Nanobody substitutions against ribosomal protein bL25

The target is the L25 domain-containing large ribosomal subunit protein bL25 from Eubacteriales.

Target sequence, possibly a single domain: MINVLHRDSSKKTKFVRDKGFIPAVIYGRQLEKSIPIEIYKTDFKRFLENNPSNRFVDLSLDGDVKKCLITDVQIDGVRDCILHIDFRLVE

Starting nanobody, numbered sequentially rather than by an antibody scheme: EVKLVESGGGLVQPGGSLRLSCAASGSTSSIVIMGWYRQTPGKQRDLVADILSRGFAKYGDSVKGRFTISRDNTKNTVYLQMNSLKPEDTAVYYCYGNTRSDEDYWGQGTQVTVSS

Folding the sequences together gives this model.
């Protein structure tokens, strides 16, 4: 499980990354609107290292656990850093 | 709509190799996951491997280290390189695609037979 925070989508993603977070989104048919979030970079990298075969992840947002599927990970190939993550809500 | 067409199946001896291809057509920009499942008679389909558009791959435990999935987004094609094949790899292999809106698409299946 990874704790995540709401993201103010009116602010540039550079500010999110400067604080050590990865900008992301939760989307799905169950949602009226996608939910902009941010994830602490170290937490997500640790998840990938410990779960290389698993694309399902539990995200805790506002105390609610959302089961999500990782559907895209945008990487800056030059700096080898994660730029953005797409999470599709499963439930 | 998305259409998936497999090729590359066949008969091979134990320890041999095969390469499967699956070409996607139609609304291919919506596909977020492509991959392969396999099925033997009387059993459910099992994940063999899948891959995201940017190359993050996942493998079933029984094929890890022997099979390699790759994806060519310019051709909308996914490949499965199968090495060190065993008789238990004998199955119908189905191409799988899943869209951003969570729609599943399946190919027609291609038979892989590993036998001496």
């Amino acid at each position: 499980m990874i704790n995540v925070l709401h993201r103010d989508s009116s602010k540039k993603t550079k500010f999110v990354r400067d604080k050590g977070f990865i900008p992301a989104v939760i989307y799905g048919r169950q949602l009226e609107k996608s939910i902009p979030i941010e994830i602490y970079k170290t937490d997500f990298k640790r998840f990938l290292e410990n779960n290389p075969s698993n694309r399902f992840v539990d995200l805790s947002l506002d105390g609610d656990v959302k089961k999500c599927l990782i559907t895209d990970v945008q990487i800056d190939g030059v700096r080898d850093c994660i730029l953005h993550i797409d999470f599709r809500l499963v439930e | 709509e998305v259409k998936l067409v497999e090729s590359g199946g066949g008969l091979v001896q134990p320890g041999g190799s095969l390469r499967l291809s699956c070409a996607a057509s139609g609304s291919t920009s919506s596909i977020v996951i492509m991959g392969w499942y396999r099925q033997t008679p009387g059993k459910q389909r099992d994940l063999v491997a899948d891959i995201l558009s940017r190359g993050f791959a996942k493998y079933g435990d029984s094929v890890k280290g022997r099979f390699t999935i790759s994806r060519d987004n310019t051709k909308n094609t996914v490949y499965l390189q199968m090495n060190s094949l065993k008789p238990e790899d004998t199955a119908v292999y189905y191409c799988y695609g899943n869209t951003r809106s969570d729609e599943d698409y399946w190919g027609q299946g291609t038979q892989v037979t590993v036998s001496s």

All structures and binding outcomes here are computed predictions, not measurements.

1. Q: In the binder's CDR2, S53 grazes target D72, and K58 rests on target S53 and R55. What do S53A and K58Q do? A: Predicted binding is about the same, so the starting design remains the incumbent, the best so far. A53 makes no steady contact and Q58 keeps lysine's partners, suggesting that lysine's charge adds little.

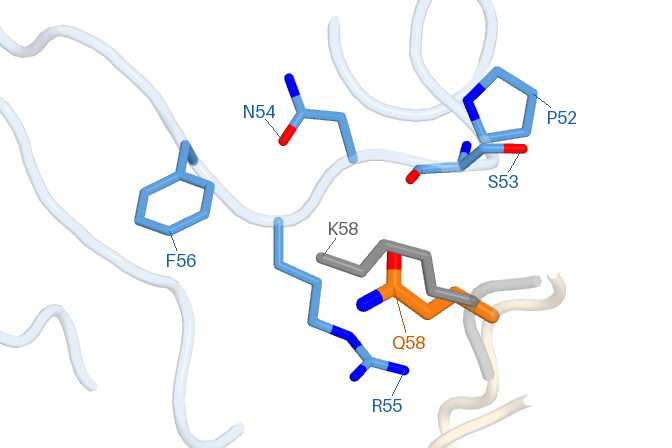
K58Q near target S53 and R55, with the old side chain gray, the new one orange and target residues blue. These views use one predicted model apiece and draw its polar contacts as dashes; only those that persist from model to model count as bonds in the text.

2. Q: Binder V32 in CDR1 packs against target T71, while S101 in CDR3 brushes target R29. How do V32I and S101T fare? A: The variant is predicted to bind worse and is dropped. It has no reliable pose, so contacts cannot explain the loss.

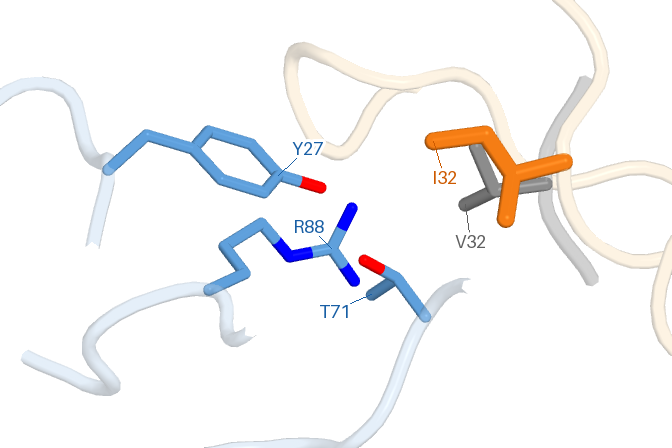
V32I with target Y27, T71 and R88.

3. Q: Binder F56 lies against target V73 and I75 and makes a backbone hydrogen bond with target R55; binder T99 makes one with target R88. What follows from F56K and T99I? A: The pair is predicted to impair binding greatly and is discarded. No dependable pose emerges. Lysine may suit the nonpolar patch poorly, though T99I could also be responsible.

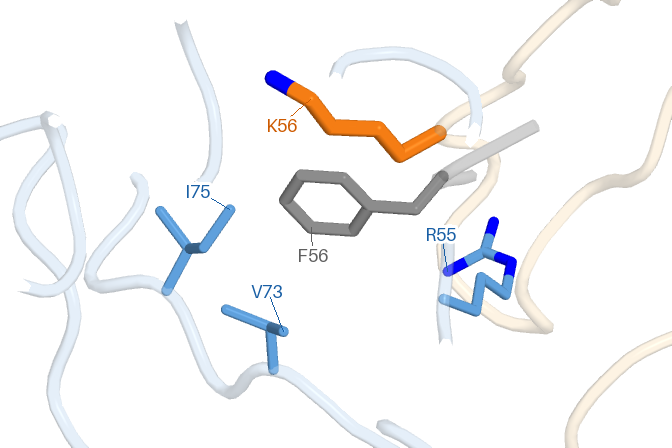
F56K with target R55, V73 and I75.

4. Q: Binder L52 touches target R55, I70 and T71; binder R54 salt-bridges target D72 and touches Q74; binder F56 covers target V73 and I75. What about L52E, R54N and F56D? A: This design is predicted to bind worse, and the incumbent stays. Its placement is uncertain, but acids beside nonpolar side chains and target D72 are plausibly costly.

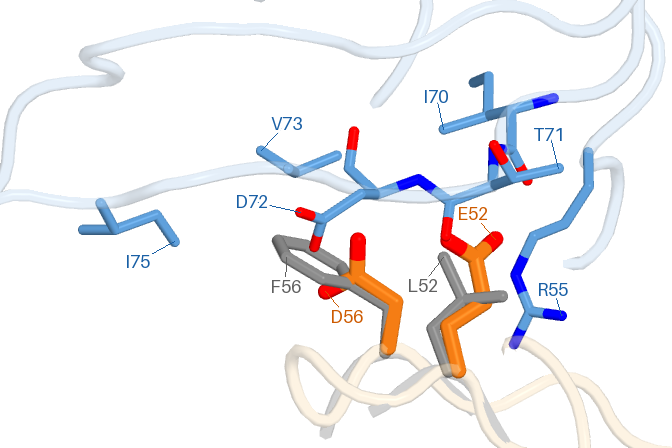
L52E and F56D overlaid on the earlier pose, near target I70, D72, V73 and I75.

5. Q: Binder K58 lies on target S53 and R55. What does K58F do alone? A: It is predicted to improve binding, giving a new incumbent. F58 packs against target N54 and R55. Binder F56 reaches target L48 and framework D61 hydrogen-bonds to target S53, although binder L52 and F56 lose contacts with R55. An aromatic ring probably suits this arginine-bearing loop better than another positive charge.

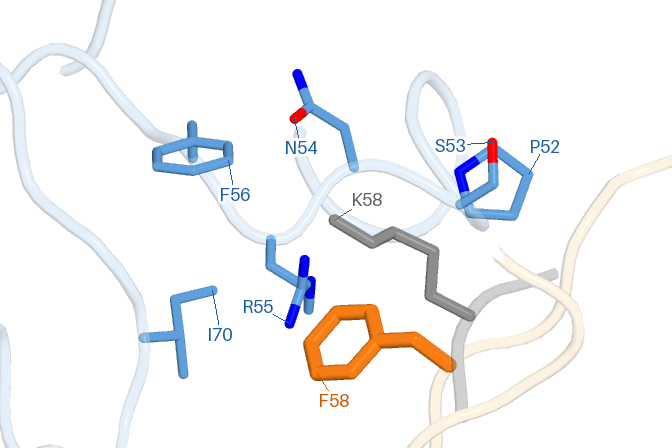
K58F beside target S53, N54 and R55.

6. Q: Binder R54 pairs with target D72, and binder F58 rests on target N54 and R55. What is the effect of R54H and F58R? A: The variant is predicted to bind far worse and is rejected. With no trustworthy pose, one can only suspect the loss of the salt bridge or repulsion between binder R58 and target R55.

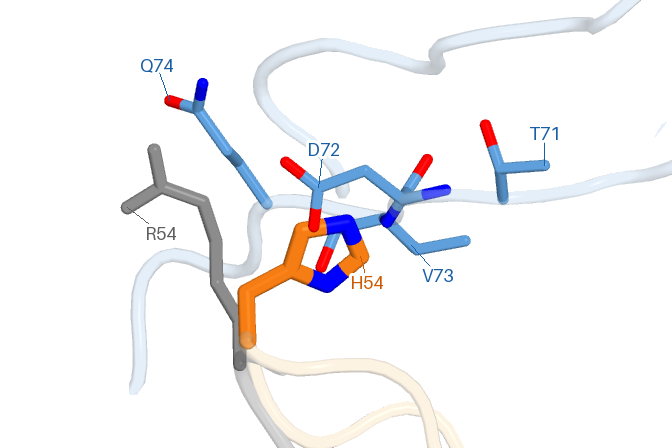
R54H overlaid on the earlier pose, near target D72 and Q74.

7. Q: Binder I33 in CDR1 touches target L69. What happens with I33V? A: Valine is predicted to impair binding, so isoleucine stays. V33 touches target R55 instead, binder L52 leaves target I70, and binder D61 loses its hydrogen bond. The shorter side chain probably cannot reach L69.

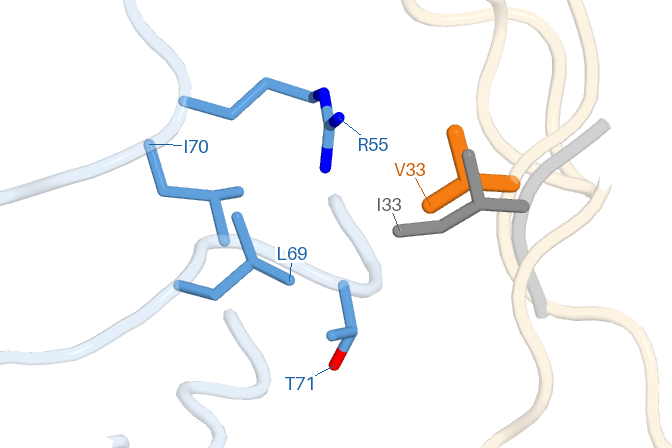
I33V with target R55 and L69.

8. Q: Binder V32 meets target T71, binder R54 meets target D72 and Q74, and binder F58 meets target N54 and R55. How do V32T, R54Y and F58N compare with the incumbent? A: Together they are predicted to bind much worse and are dropped. The pose is unresolved; losing the F58 ring may contribute, but no substitution is isolated.

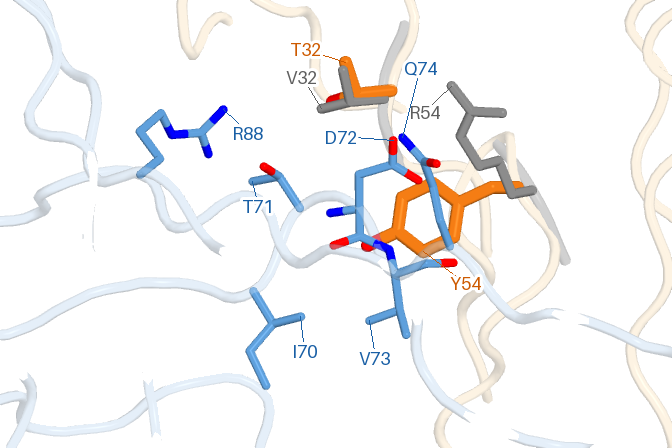
R54Y and V32T overlaid on the earlier pose, near target T71, D72 and Q74.

9. Q: Binder Y59 skims target P52 and S53, and binder D102 salt-bridges target R88. What do Y59P and D102N bring? A: The design is predicted to bind better and becomes the incumbent. P59 makes a backbone hydrogen bond with target S53, while N102 packs against and hydrogen-bonds to R88. A neutral partner seems sufficient for R88, and proline may steady the backbone, but neither earns sole credit.

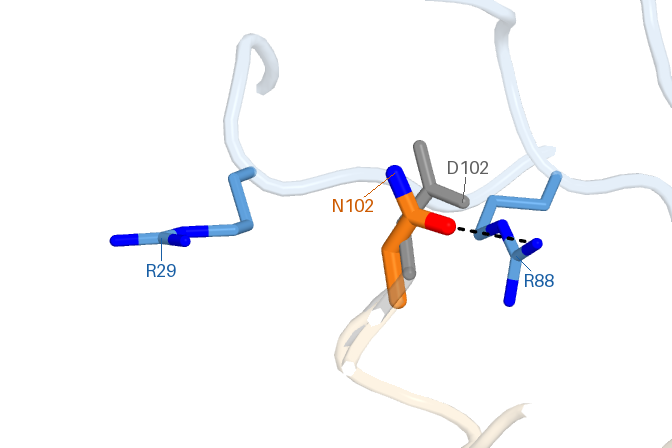
D102N with target R29 and R88.

10. Q: Binder L52 sits on target I70, T71 and D72, binder R54 pairs with D72, and binder S101 grazes target R29. What comes of L52F, R54Y and S101E? A: The set is predicted to impair binding and is not kept. F52 moves to target R55 and L69, Y54 spans target I70 to V73, and E101 hardly engages. Binder I33 loses L69 and binder F56 loses V73, perhaps because the larger residue at 52 displaces its neighbours.

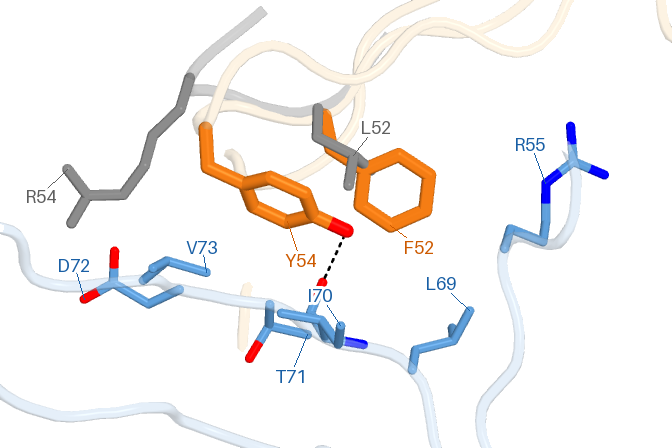
R54Y and L52F near target R55, L69 and I70 to V73, with the old binder overlaid on the new pose.

11. Q: Binder S53 only brushes target D72, binder R54 salt-bridges it, and binder F56 covers target L48, V73 and I75. What do S53R, R54Y and F56V do? A: They are predicted to improve binding, and all enter the incumbent. R53 takes over the salt bridge, Y54 lies along target D72 to I75, and V56 retains V73, while binder F58 reaches L48. Moving the arginine plausibly lets tyrosine cover the strand without leaving D72 unpaired, though these effects are not separated.

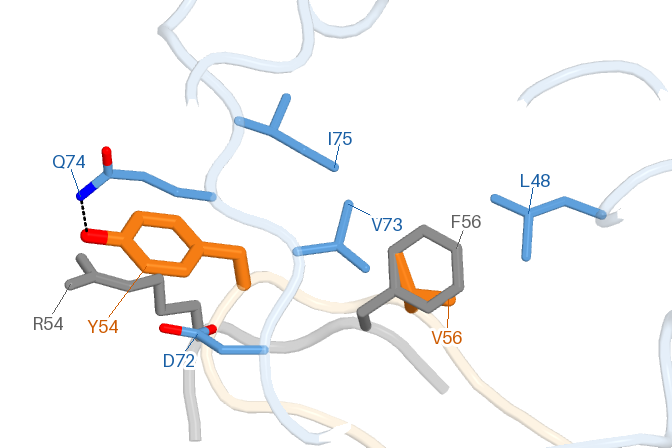
R54Y and F56V with target L48 and D72 to I75.

12. Q: Binder F58 now contacts target L48, S53, N54 and R55. What is the result of F58K? A: Lysine is predicted to bind far worse, so phenylalanine remains. The pose shifts, K58 keeps only R55, and binder I33 and L52 lose target L69 and I70, respectively. The ring appears to anchor the surrounding interface.

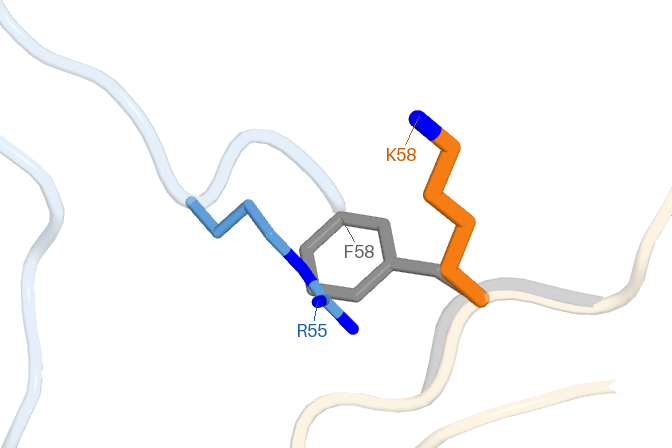
F58K beside target R55, with the old binder overlaid on the new pose.

13. Q: Binder V32 touches target T71, and binder R53 pairs with target D72. How do V32Q and R53G fare? A: The pair is predicted to impair binding and is set aside. Q32 hydrogen-bonds to target Y27, T71 and D86, but G53 cannot form the salt bridge, and binder R100 loses backbone hydrogen bonds with target Y27 and R88. The new bonds apparently do not repay the losses.

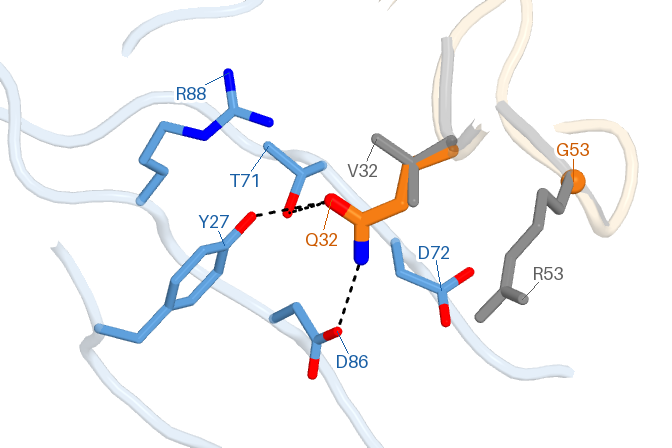
V32Q and R53G with target Y27, T71, D72 and D86.

14. Q: Binder L52 packs against target I70, T71 and D72. What does L52V change? A: It is predicted to impair binding severely, and the incumbent stands. V52 misses I70, and binder R53 loses its salt bridge with D72. Leucine's reach probably helps seat CDR2 on this strand.

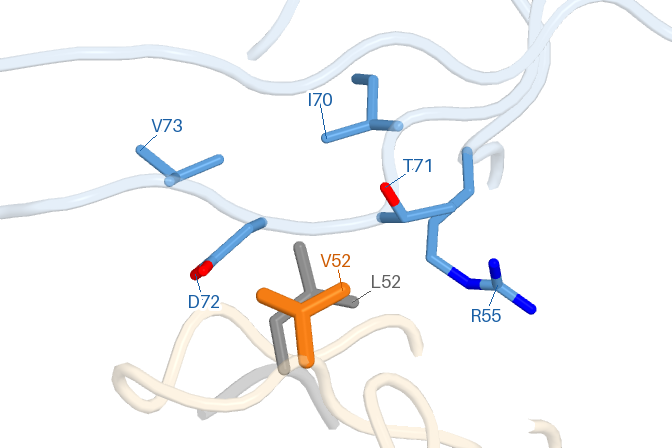
L52V with target I70, T71 and D72.

15. Q: Binder L52 contacts target I70 to D72, binder F58 contacts target L48 and S53 to R55, and binder N102 hydrogen-bonds to target R88. What about L52W, F58Q and N102Y? A: This variant is predicted to bind much worse and is discarded. No credible pose is found. Crowding at 52 and losing the ring at 58 are possible causes.

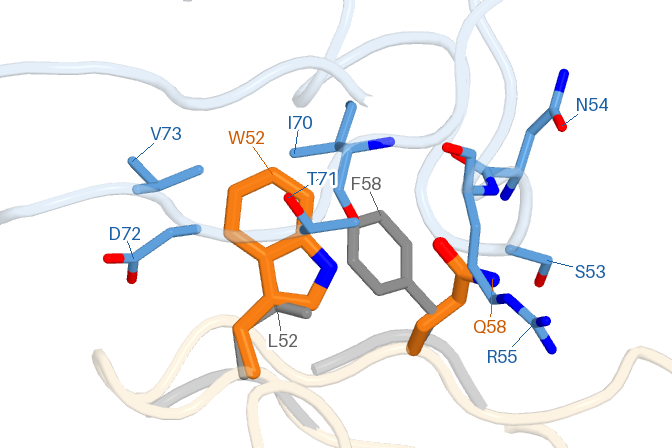
L52W and F58Q overlaid on the earlier pose, near target S53 to R55 and I70 to D72.

16. Q: Binder V56 touches target V73, while binder R100 rests on target Y27, salt-bridges D86 and makes backbone hydrogen bonds with Y27 and R88. What follows from V56I and R100L? A: The design is predicted to bind worse and is not adopted. I56 adds target I75, but L100 retains only the packing against Y27. The lost polar contacts likely outweigh the gain.

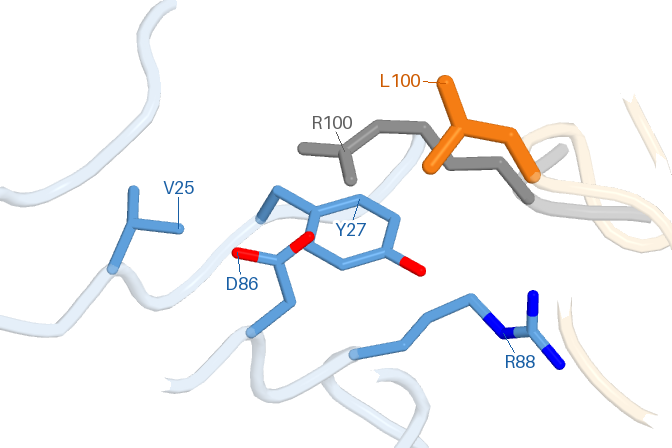
R100L with target Y27, D86 and R88.

The best design comes from trial 11. It carries S53R, R54Y, F56V, K58F, Y59P and D102N, has a confidently modelled interface, and is predicted to bind far better than the start.

Final sequence: EVKLVESGGGLVQPGGSLRLSCAASGSTSSIVIMGWYRQTPGKQRDLVADILRYGVAFPGDSVKGRFTISRDNTKNTVYLQMNSLKPEDTAVYYCYGNTRSNEDYWGQGTQVTVSS

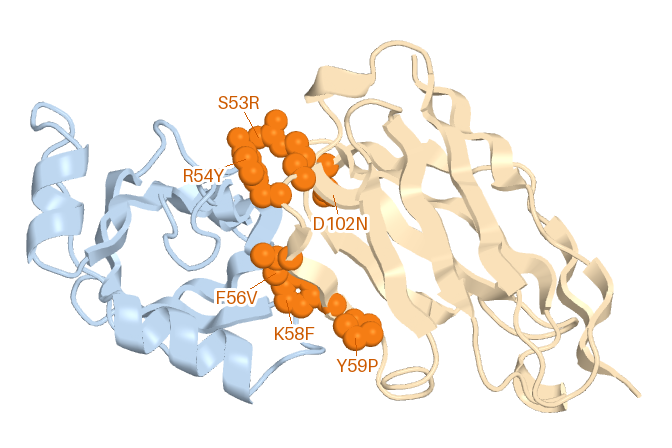
The final complex, with the target pale blue, the binder pale orange and side chains that differ from the start as orange spheres.

The predictions favor a binder that covers the target's L69 to I75 strand and neighbouring S53 to R55 loop. Single substitutions give the clearest evidence, supporting phenylalanine at binder position 58 against the loop, leucine at 52 against target I70, and isoleucine at 33 against target L69.

With less isolated support, they favor arginine at binder position 53 for target D72, tyrosine at 54 along the strand, nonpolar residues at 32 and 56, and proline at 59. Binder D50 pairs with target R55 and R100 with target D86, while binder N98, T99 and N102 hydrogen-bond to target R88.

They disfavor shortening binder residues 33 or 52 and giving up the ring at 58. More tentatively, avoid bulky aromatics at 52, charges at 56, and leaving target D72 or D86 without an arginine partner.